Engineer: The target is an ArsR family transcriptional regulator: MKQLEIFKALSNKTRLEILQWLKDPAVSFPEQIHAGFEVGVCVGEIQRKSGLTQSTVSEYLSILQRAGLVSSTRVGQWTYYKRNEETFIELSKIIESDI

The starting minibinder is: KKKKKKKKKKKKKEENEEKARKLIKKLKKKMKRFLRKPDDPKPEEVLIEVSEDMVDILQVADDDNEDIWNELKDLYLEFFKEYKKKLREKKKKQ

The two are predicted to dock like this:
Amino acid sequence: MKQLEIFKALSNKTRLEILQWLKDPAVSFPEQIHAGFEVGVCVGEIQRKSGLTQSTVSEYLSILQRAGLVSSTRVGQWTYYKRNEETFIELSKIIESDI
Amino acid sequence: KKKKKKKKKKKKKEENEEKARKLIKKLKKKMKRFLRKPDDPKPEEVLIEVSEDMVDILQVADDDNEDIWNELKDLYLEFFKEYKKKLREKKKKQ
């Protein structure tokens, strides 16, 4: 059930933080500003900011992706993630707020 | 046999929906409490708690119970619309 996956993905503090960071990546990932955010935020930057292991970050991003909340793009050997705004039509204001 | 199997399936579906409705009532009470004291708990914790409750309710509901899903979706969006409003009003008074 797609709806169940969405709420499961939202039921973790760190996964919510990742979504909030991806809402305004220039604010949250200043070290990637000169490279830009057209395809998203590099997984390495997300790992660095979260302080989590690579395996945990990969698991969390996979959970968000299965729920349709993020999408990934591979450029060379690097993987980038950004919010899937289509999924967030009604929910984006909740994630974008101070909640 | 066929009639007995159909009656047993219908009874199970009614039990699952009744259980989900009781959890929805509990969620509504929790939501009222959050509206009275916005920012206690913190908004991030409120989102997590409401989302966990949504998961619990959806897991007890039957597959393809669109009525329960639509009710939860409307409740979730309506609650957070009001919750954000209450948070803005509290920050204004500070």

Analyst: All structures and binding effects here are computed, not measured.

Engineer: The first step mutates binder helix 2. Is the Pro43→Ile + Ser51→Tyr variant predicted to bind more weakly than the starting design, or more strongly?

Analyst: Neither original residue has assignable contacts, because the starting design has no reliable placement on the target. More weakly, the prediction says. The variant is also unplaced, so the start remains the working design.

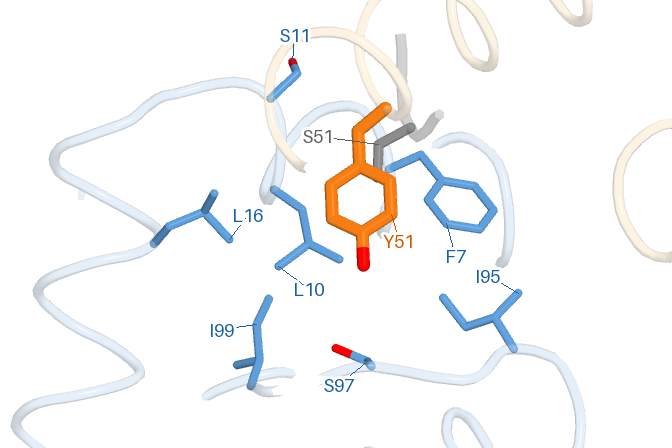
Ser51→Tyr, with the old side chain gray, the new one orange, and target residues including Phe7, Leu10 and Ser11 blue. Throughout, dashed lines are the polar contacts of just the one model drawn; only those that persist from model to model count as bonds in the text.

Engineer: Is the binder improved by Ile48→Asn + Gln59→Met, in helix 2?

Analyst: Their original partners are unknown. It appears not; predicted binding worsens, with no dependable structure to explain why.

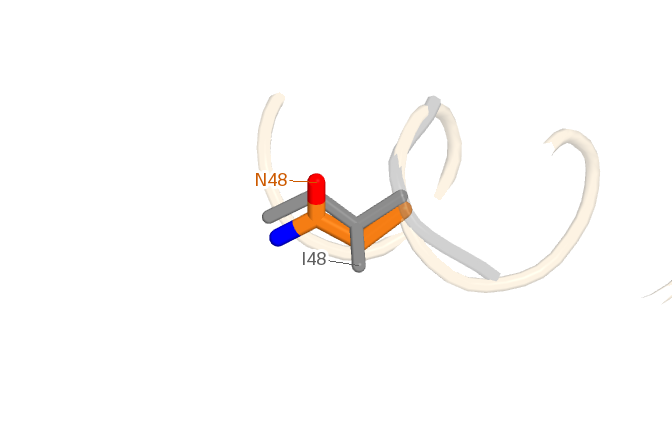
Ile48→Asn, with no target residue near enough to draw.

Engineer: Compare Leu58→Trp + Lys84→Glu + Leu87→Ala, spanning helices 2 and 3, with the working design: which is predicted to bind more tightly?

Analyst: None of the three starts with defined contacts. The prediction favors the working design. Where the variant sits is uncertain too.

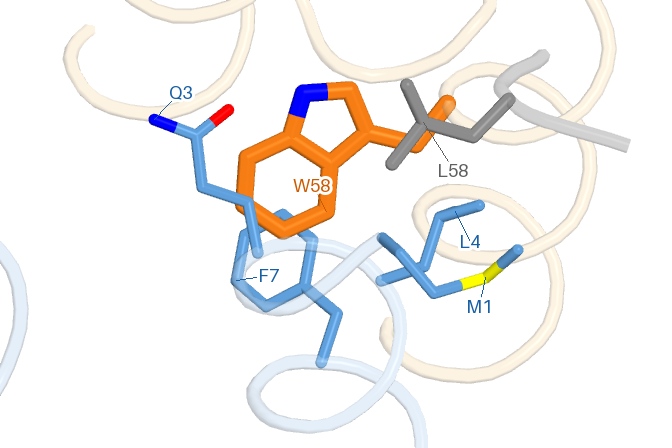
Leu58→Trp, with target Met1, Gln3, Leu4 and Phe7.

Engineer: If Leu58→Tyr + Lys84→Gly + Leu87→Tyr were the only difference, would predicted binding remain the same?

Analyst: These are the same unplaced positions. No, it is expected to decrease. Glycine may destabilize helix 3, though its effect isn't isolated.

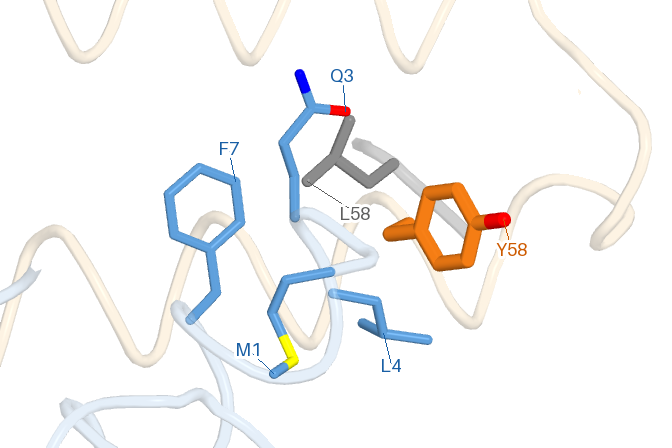
Leu58→Tyr, with target Met1, Gln3, Leu4 and Phe7.

Engineer: Could Ile48→Pro + Lys84→Ile, in helices 2 and 3, weaken the modelled interaction?

Analyst: Neither residue has an established partner. Yes, the predicted interaction weakens. Proline lacks the backbone hydrogen-bond donor that a helix uses, which might contribute.

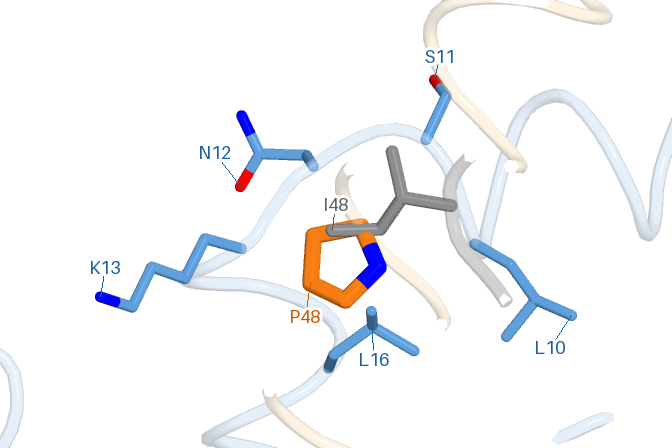
Ile48→Pro, with target Ser11, Asn12, Lys13 and Leu16.

Engineer: Would Glu44→Leu + Leu47→Asn, in helix 2, make computed binding weaker or stronger?

Analyst: What these residues touch is unresolved. Weaker, most likely, by the prediction. The pair moves a hydrophobic side chain about one helical turn, but no trustworthy contacts explain the loss.

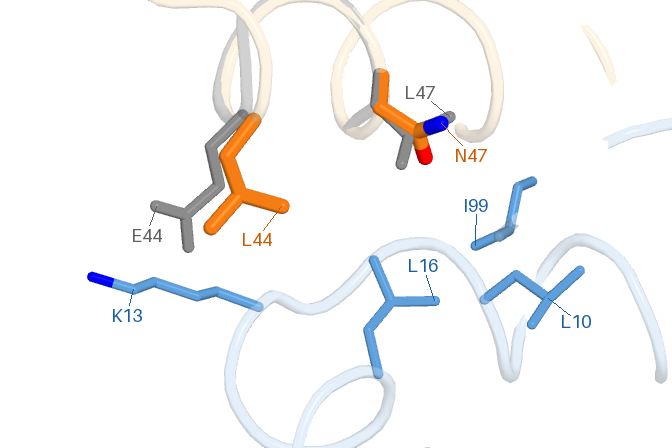
Glu44→Leu + Leu47→Asn, with target Leu10, Lys13, Leu16 and Ile99.

Engineer: Is the binder improved by Glu44→Gln + Lys91→His, in helices 2 and 3?

Analyst: Neither charged residue has a known partner. It appears not; predicted binding is about the same, so the working design stays.

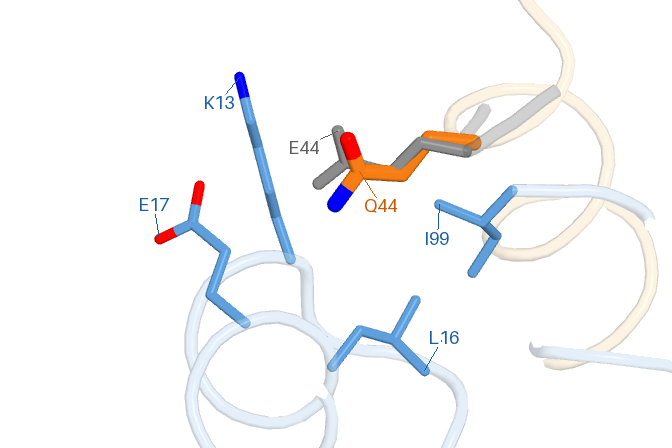
Glu44→Gln, with target Lys13, Leu16, Glu17 and Ile99.

Engineer: Which is expected to bind more tightly, the working design or Met54→Trp + Val55→Phe + Tyr76→Phe, across helices 2 and 3?

Analyst: The original contacts are undefined. The working design is predicted to hold on better. Extra aromatic bulk on helix 2 might obstruct the target, but no reliable structure confirms that.

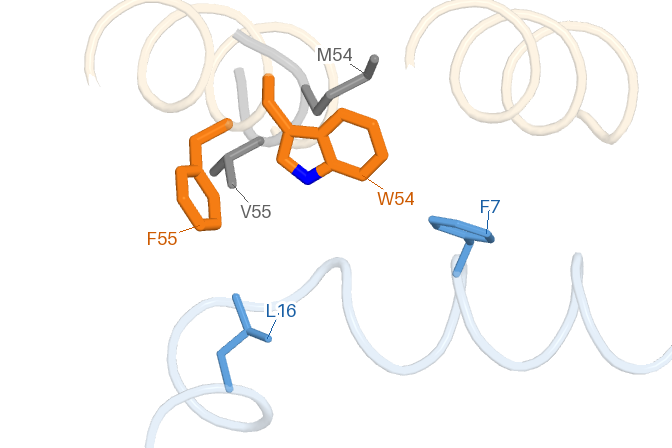
Met54→Trp + Val55→Phe, with target Phe7 and Leu16.

Engineer: With only Leu77→Lys + Phe80→Leu, in helix 3, would predicted binding remain the same?

Analyst: Neither residue can be placed against the target beforehand. No, computed binding decreases. Helix 3 gives up hydrophobic surface, though the cause stays uncertain.

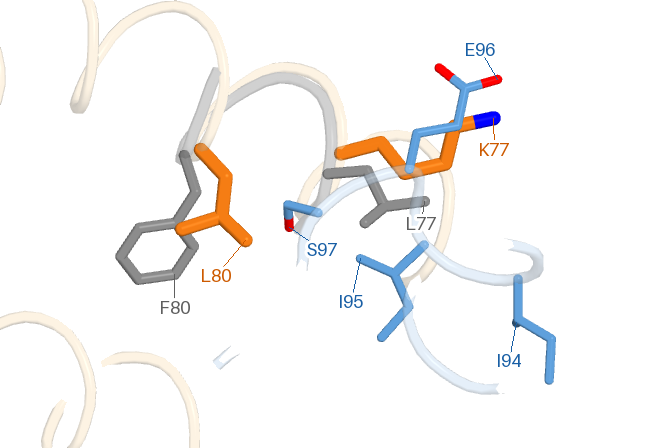
Leu77→Lys + Phe80→Leu, with target Ile94, Ile95 and Glu96.

Engineer: Could Ile48→Asp + Glu52→Thr + Val55→Tyr, in helix 2, weaken the modelled interaction?

Analyst: These also lack assignable partners. Yes, it is predicted to weaken, with no settled placement to interpret. The start is still the working design.

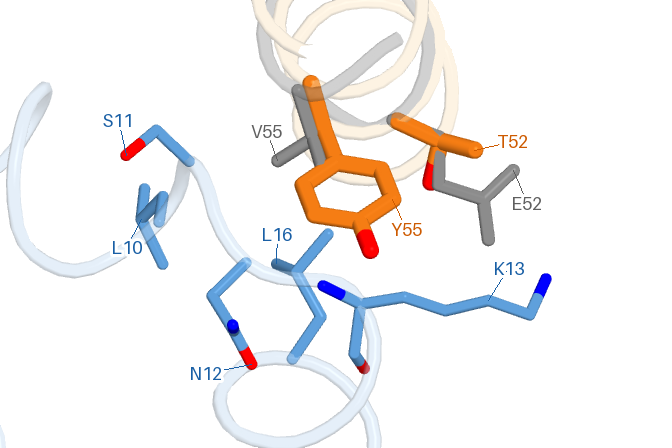
Glu52→Thr + Val55→Tyr, with target Ser11, Asn12, Lys13 and Leu16.

Engineer: Would Glu52→Lys + Met54→Ala, in helix 2, make computed binding weaker or stronger?

Analyst: Their original contacts are unresolved. Much stronger, the prediction says, and this becomes the working design. The binder now has a well-defined placement, with its Lys52 against target Ser11 and its Ala54 against target Phe7. Trimming methionine plausibly makes room for that aromatic ring. The charge reversal may help too, and the two effects can't be separated.

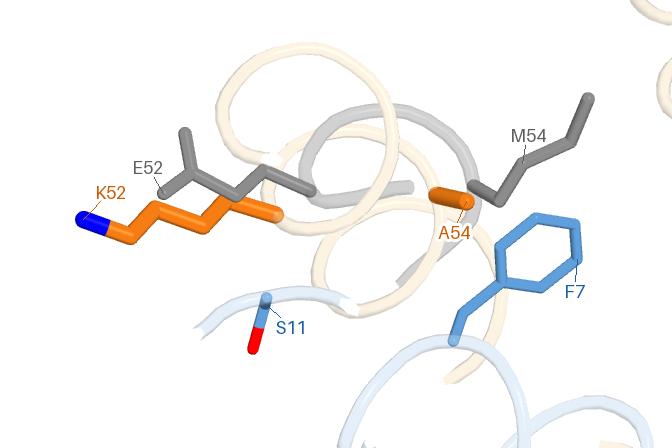
Glu52→Lys + Met54→Ala, with target Phe7 and Ser11.

Engineer: Is this binder improved by Leu47→Phe + Ser51→Pro, in helix 2?

Analyst: Binder Leu47 rests against target Leu16, Ile95 and Ile99, and binder Ser51 against target Phe7, Leu10 and Ser11. It appears not; predicted binding worsens sharply, and the placement becomes unreliable. Proline may distort the contact helix, while phenylalanine may crowd the patch that leucine fits.

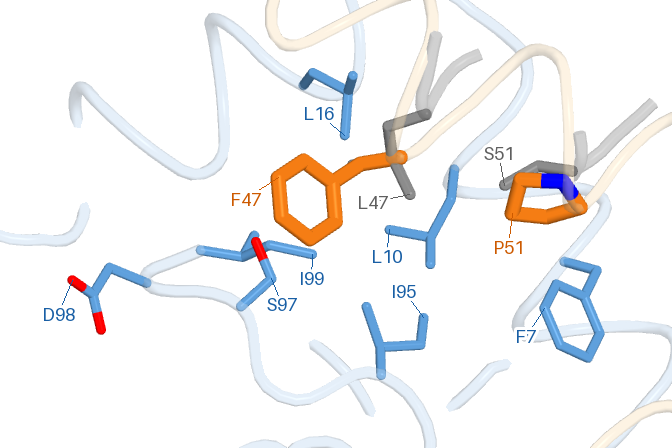
Leu47→Phe + Ser51→Pro, with target Phe7, Leu10, Leu16, Ile95 and Ile99.

Engineer: Compare Ser51→Glu + Lys52→Arg + Val55→Ile, all in helix 2, with the working design: which is predicted to bind more tightly?

Analyst: Binder Ser51 and Lys52 share target Ser11, and binder Val55 touches target Leu4, Phe7 and Lys8. The working design leads, by a wide predicted margin. The variant has no clear placement. All three side chains grow, perhaps holding the helices apart, and glutamate would put charge beside hydrophobic target residues.

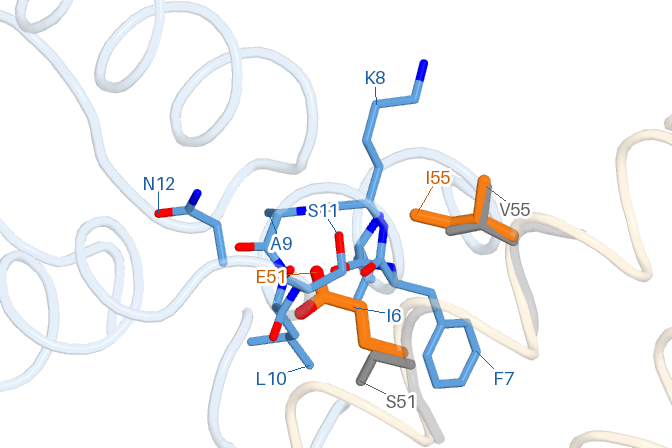
Ser51→Glu + Val55→Ile, with target Phe7, Lys8, Leu10 and Ser11.

Engineer: If Ile48→Glu + Val55→Ala + Lys84→Glu were the only difference, would computed binding remain the same?

Analyst: In binder helix 2, Ile48 meets target Ser11, Asn12, Lys13 and Leu16, and Val55 meets target Leu4, Phe7 and Lys8. In helix 3, Lys84 just grazes target Glu96. No, predicted binding falls steeply, and the binder's position becomes uncertain. Lost hydrophobic packing is a plausible cause, possibly with repulsion from target Glu96.

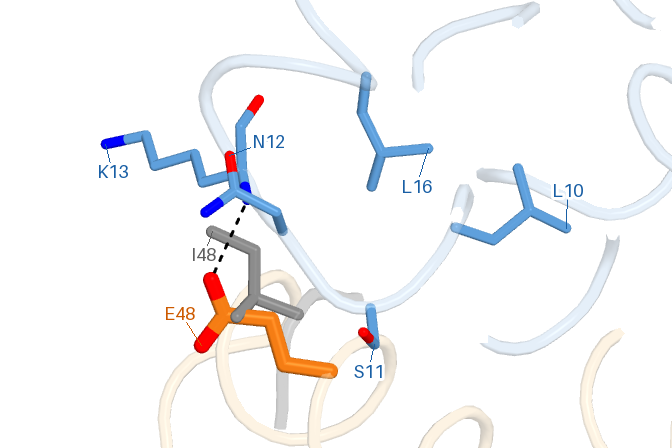
Ile48→Glu, with target Ser11, Asn12, Lys13 and Leu16.

Engineer: Could Leu47→Lys + Phe80→Leu weaken the modelled interaction?

Analyst: These residues converge on target Ile95 from helices 2 and 3. Yes, it is expected to weaken greatly, and no dependable contacts remain. Lysine would bring charge into a hydrophobic patch, and the smaller residue at 80 may leave a gap.

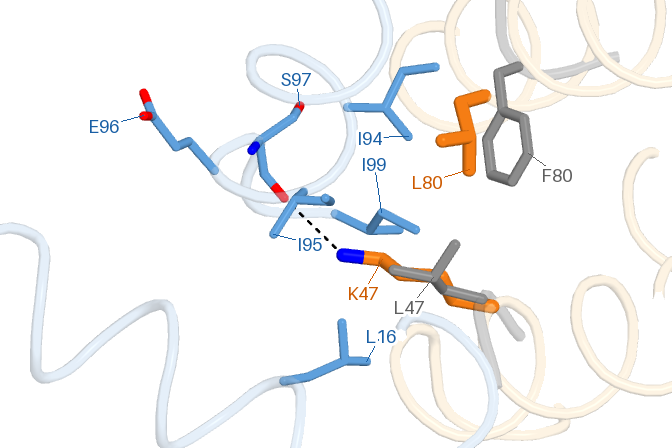
Leu47→Lys + Phe80→Leu, with target Leu16, Ile94, Ile95 and Ile99.

Engineer: Would Asp40→Ala + Ile48→Val + Gln59→Glu make computed binding weaker or stronger?

Analyst: Asp40, in a binder loop, has no persistent partner. In helix 2, Ile48 touches target Ser11, Asn12, Lys13 and Leu16, and Gln59 touches target Leu4. Much stronger, by the prediction, so all three carry forward.

Binder Glu59 keeps target Leu4 and adds a salt bridge to target Lys8. Binder Val48 retains only target Ser11 and Asn12, binder Ala40 has no steady contact, and binder Lys52 leaves target Ser11. The new charge pair is a likely contributor, but no variant isolates it.

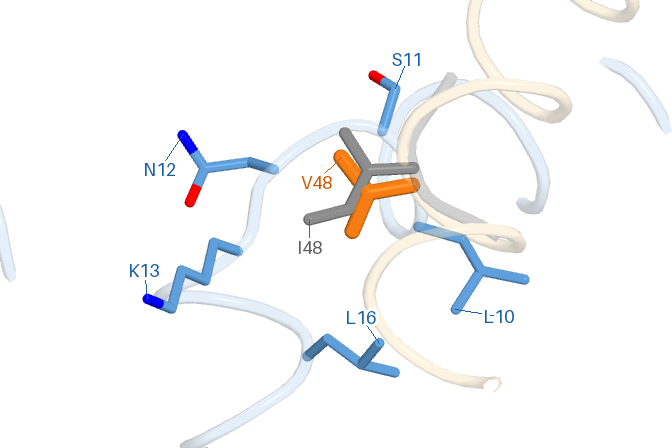
Ile48→Val, with target Ser11, Asn12, Lys13 and Leu16.

Engineer: Is this binder improved by Glu44→Lys + Asp63→Ser?

Analyst: Glu44, in binder helix 2, lies against target Leu16. Asp63, in a binder loop, touches target Leu4 and hydrogen-bonds to its backbone. It appears not; predicted binding worsens.

Both new residues keep the packing, and binder Lys44 gains a hydrogen bond to target Gln20. However, the backbone bond disappears, as do binder Glu59's salt bridge and binder Leu47's contact with target Leu16. Those losses probably outweigh the gain.

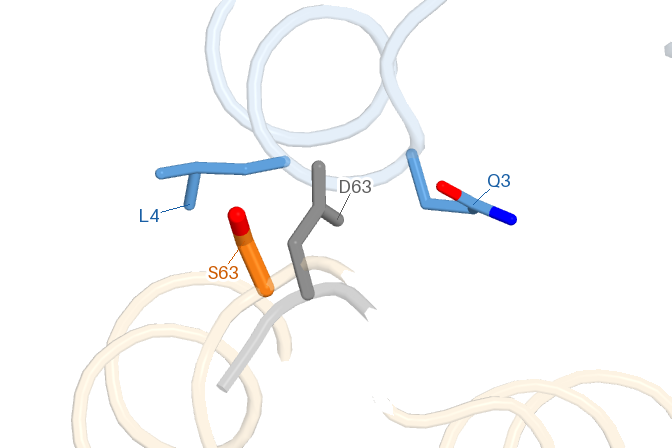
Asp63→Ser, with target Gln3 and Leu4.

Engineer: Which is expected to bind more tightly, the working design or Ser51→Val + Ala54→Ser, in helix 2?

Analyst: Binder Ser51 currently touches target Leu10 and Ser11, and binder Ala54 touches target Phe7. The working design comes out ahead, and the predicted gap is large.

The new residues keep those partners, and binder Val51 adds target Phe7. Nearby contacts shift: binder Val48 trades target Asn12 for Leu16, binder Val55 loses target Leu4, and binder Lys52 and Tyr76 gain target Ser11 and Ile95, respectively. The contacts alone don't explain the drop. A branched residue at 51 or a hydroxyl at 54 may suit the close fit poorly.

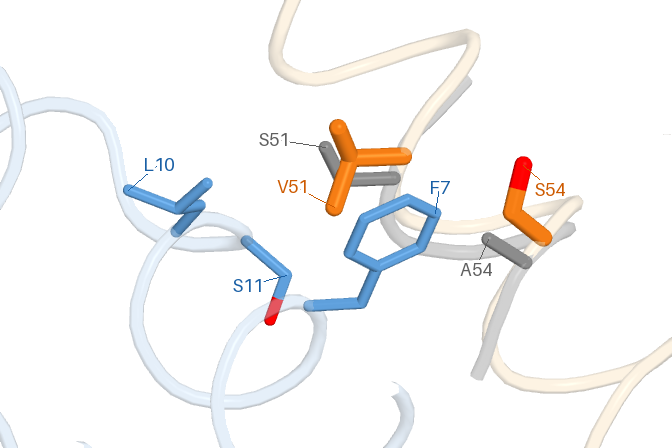
Ser51→Val + Ala54→Ser, with target Phe7, Leu10 and Ser11.

Engineer: With only Tyr76→Ile + Leu77→Ser, in helix 3, would computed binding remain the same?

Analyst: Binder Tyr76 touches target Phe7 and Ile94, and binder Leu77 makes a backbone-to-backbone hydrogen bond with that Ile94. No, predicted binding increases, and both mutations are kept.

Binder Ile76 retains both partners, while binder Ser77 rests against target Ile94 without the hydrogen bond. Binder Ser51 gains target Phe7 and binder Lys81 gains target Glu96, while binder Val48 and Leu58 lose target Asn12 and Phe7, respectively. The smaller side chains may let helix 3 settle more comfortably.

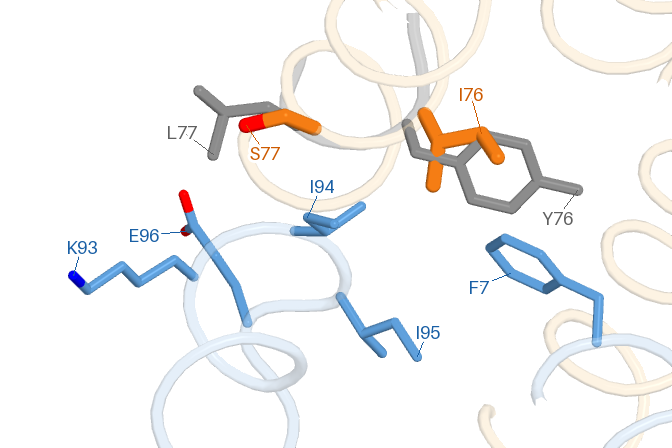
Tyr76→Ile + Leu77→Ser, with target Phe7, Ile94, Ile95 and Glu96.

Engineer: Which design is best overall?

Analyst: The one carrying Asp40→Ala + Ile48→Val + Glu52→Lys + Met54→Ala + Gln59→Glu + Tyr76→Ile + Leu77→Ser. It has a confidently modelled interface and is predicted to bind far better than the start: KKKKKKKKKKKKKEENEEKARKLIKKLKKKMKRFLRKPDAPKPEEVLVEVSKDAVDILEVADDDNEDIWNELKDLISEFFKEYKKKLREKKKKQ

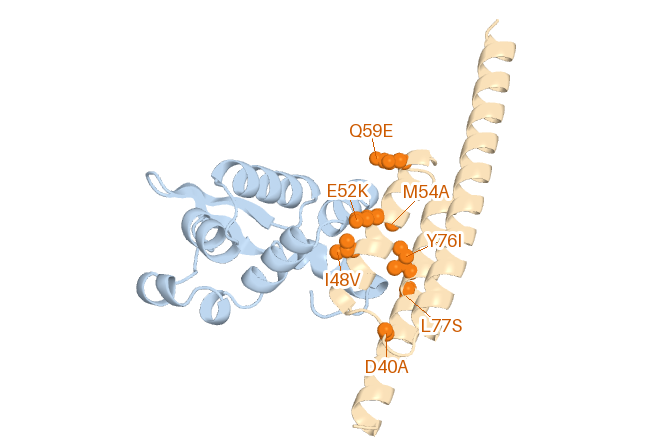
The final complex, with the target pale blue, the binder pale orange, and side chains that differ from the start as orange spheres.

Engineer: What does this target want from a binder?

Analyst: The predictions favor two helices covering a largely hydrophobic surface. On binder helix 2, they favor small central residues, Ser51 and Ala54, against target Phe7. Aliphatic residues flank them: Leu47 on target Leu16, Ile95 and Ile99, Val48 on target Ser11, and Val55 and Leu58 on target Leu4. Binder Lys52 also meets target Ser11 in the final model. At the edge they favor acidic binder residues, with Glu59 pairing with target Lys8 and Asp63 beside target Leu4.

On binder helix 3, hydrophobic Trp69 and Ile76 cover target Phe7 and Ile94, small Ser77 adjoins target Ile94, and aromatic Phe80 meets target Ile95.

The predictions disfavor larger residues at binder positions 51, 54 and 55, alanine at 55, polar or charged residues at 47 and 48, phenylalanine at 47, leucine at 80, and proline within the contact helix. Every step combines mutations, so each single-position preference remains an inference.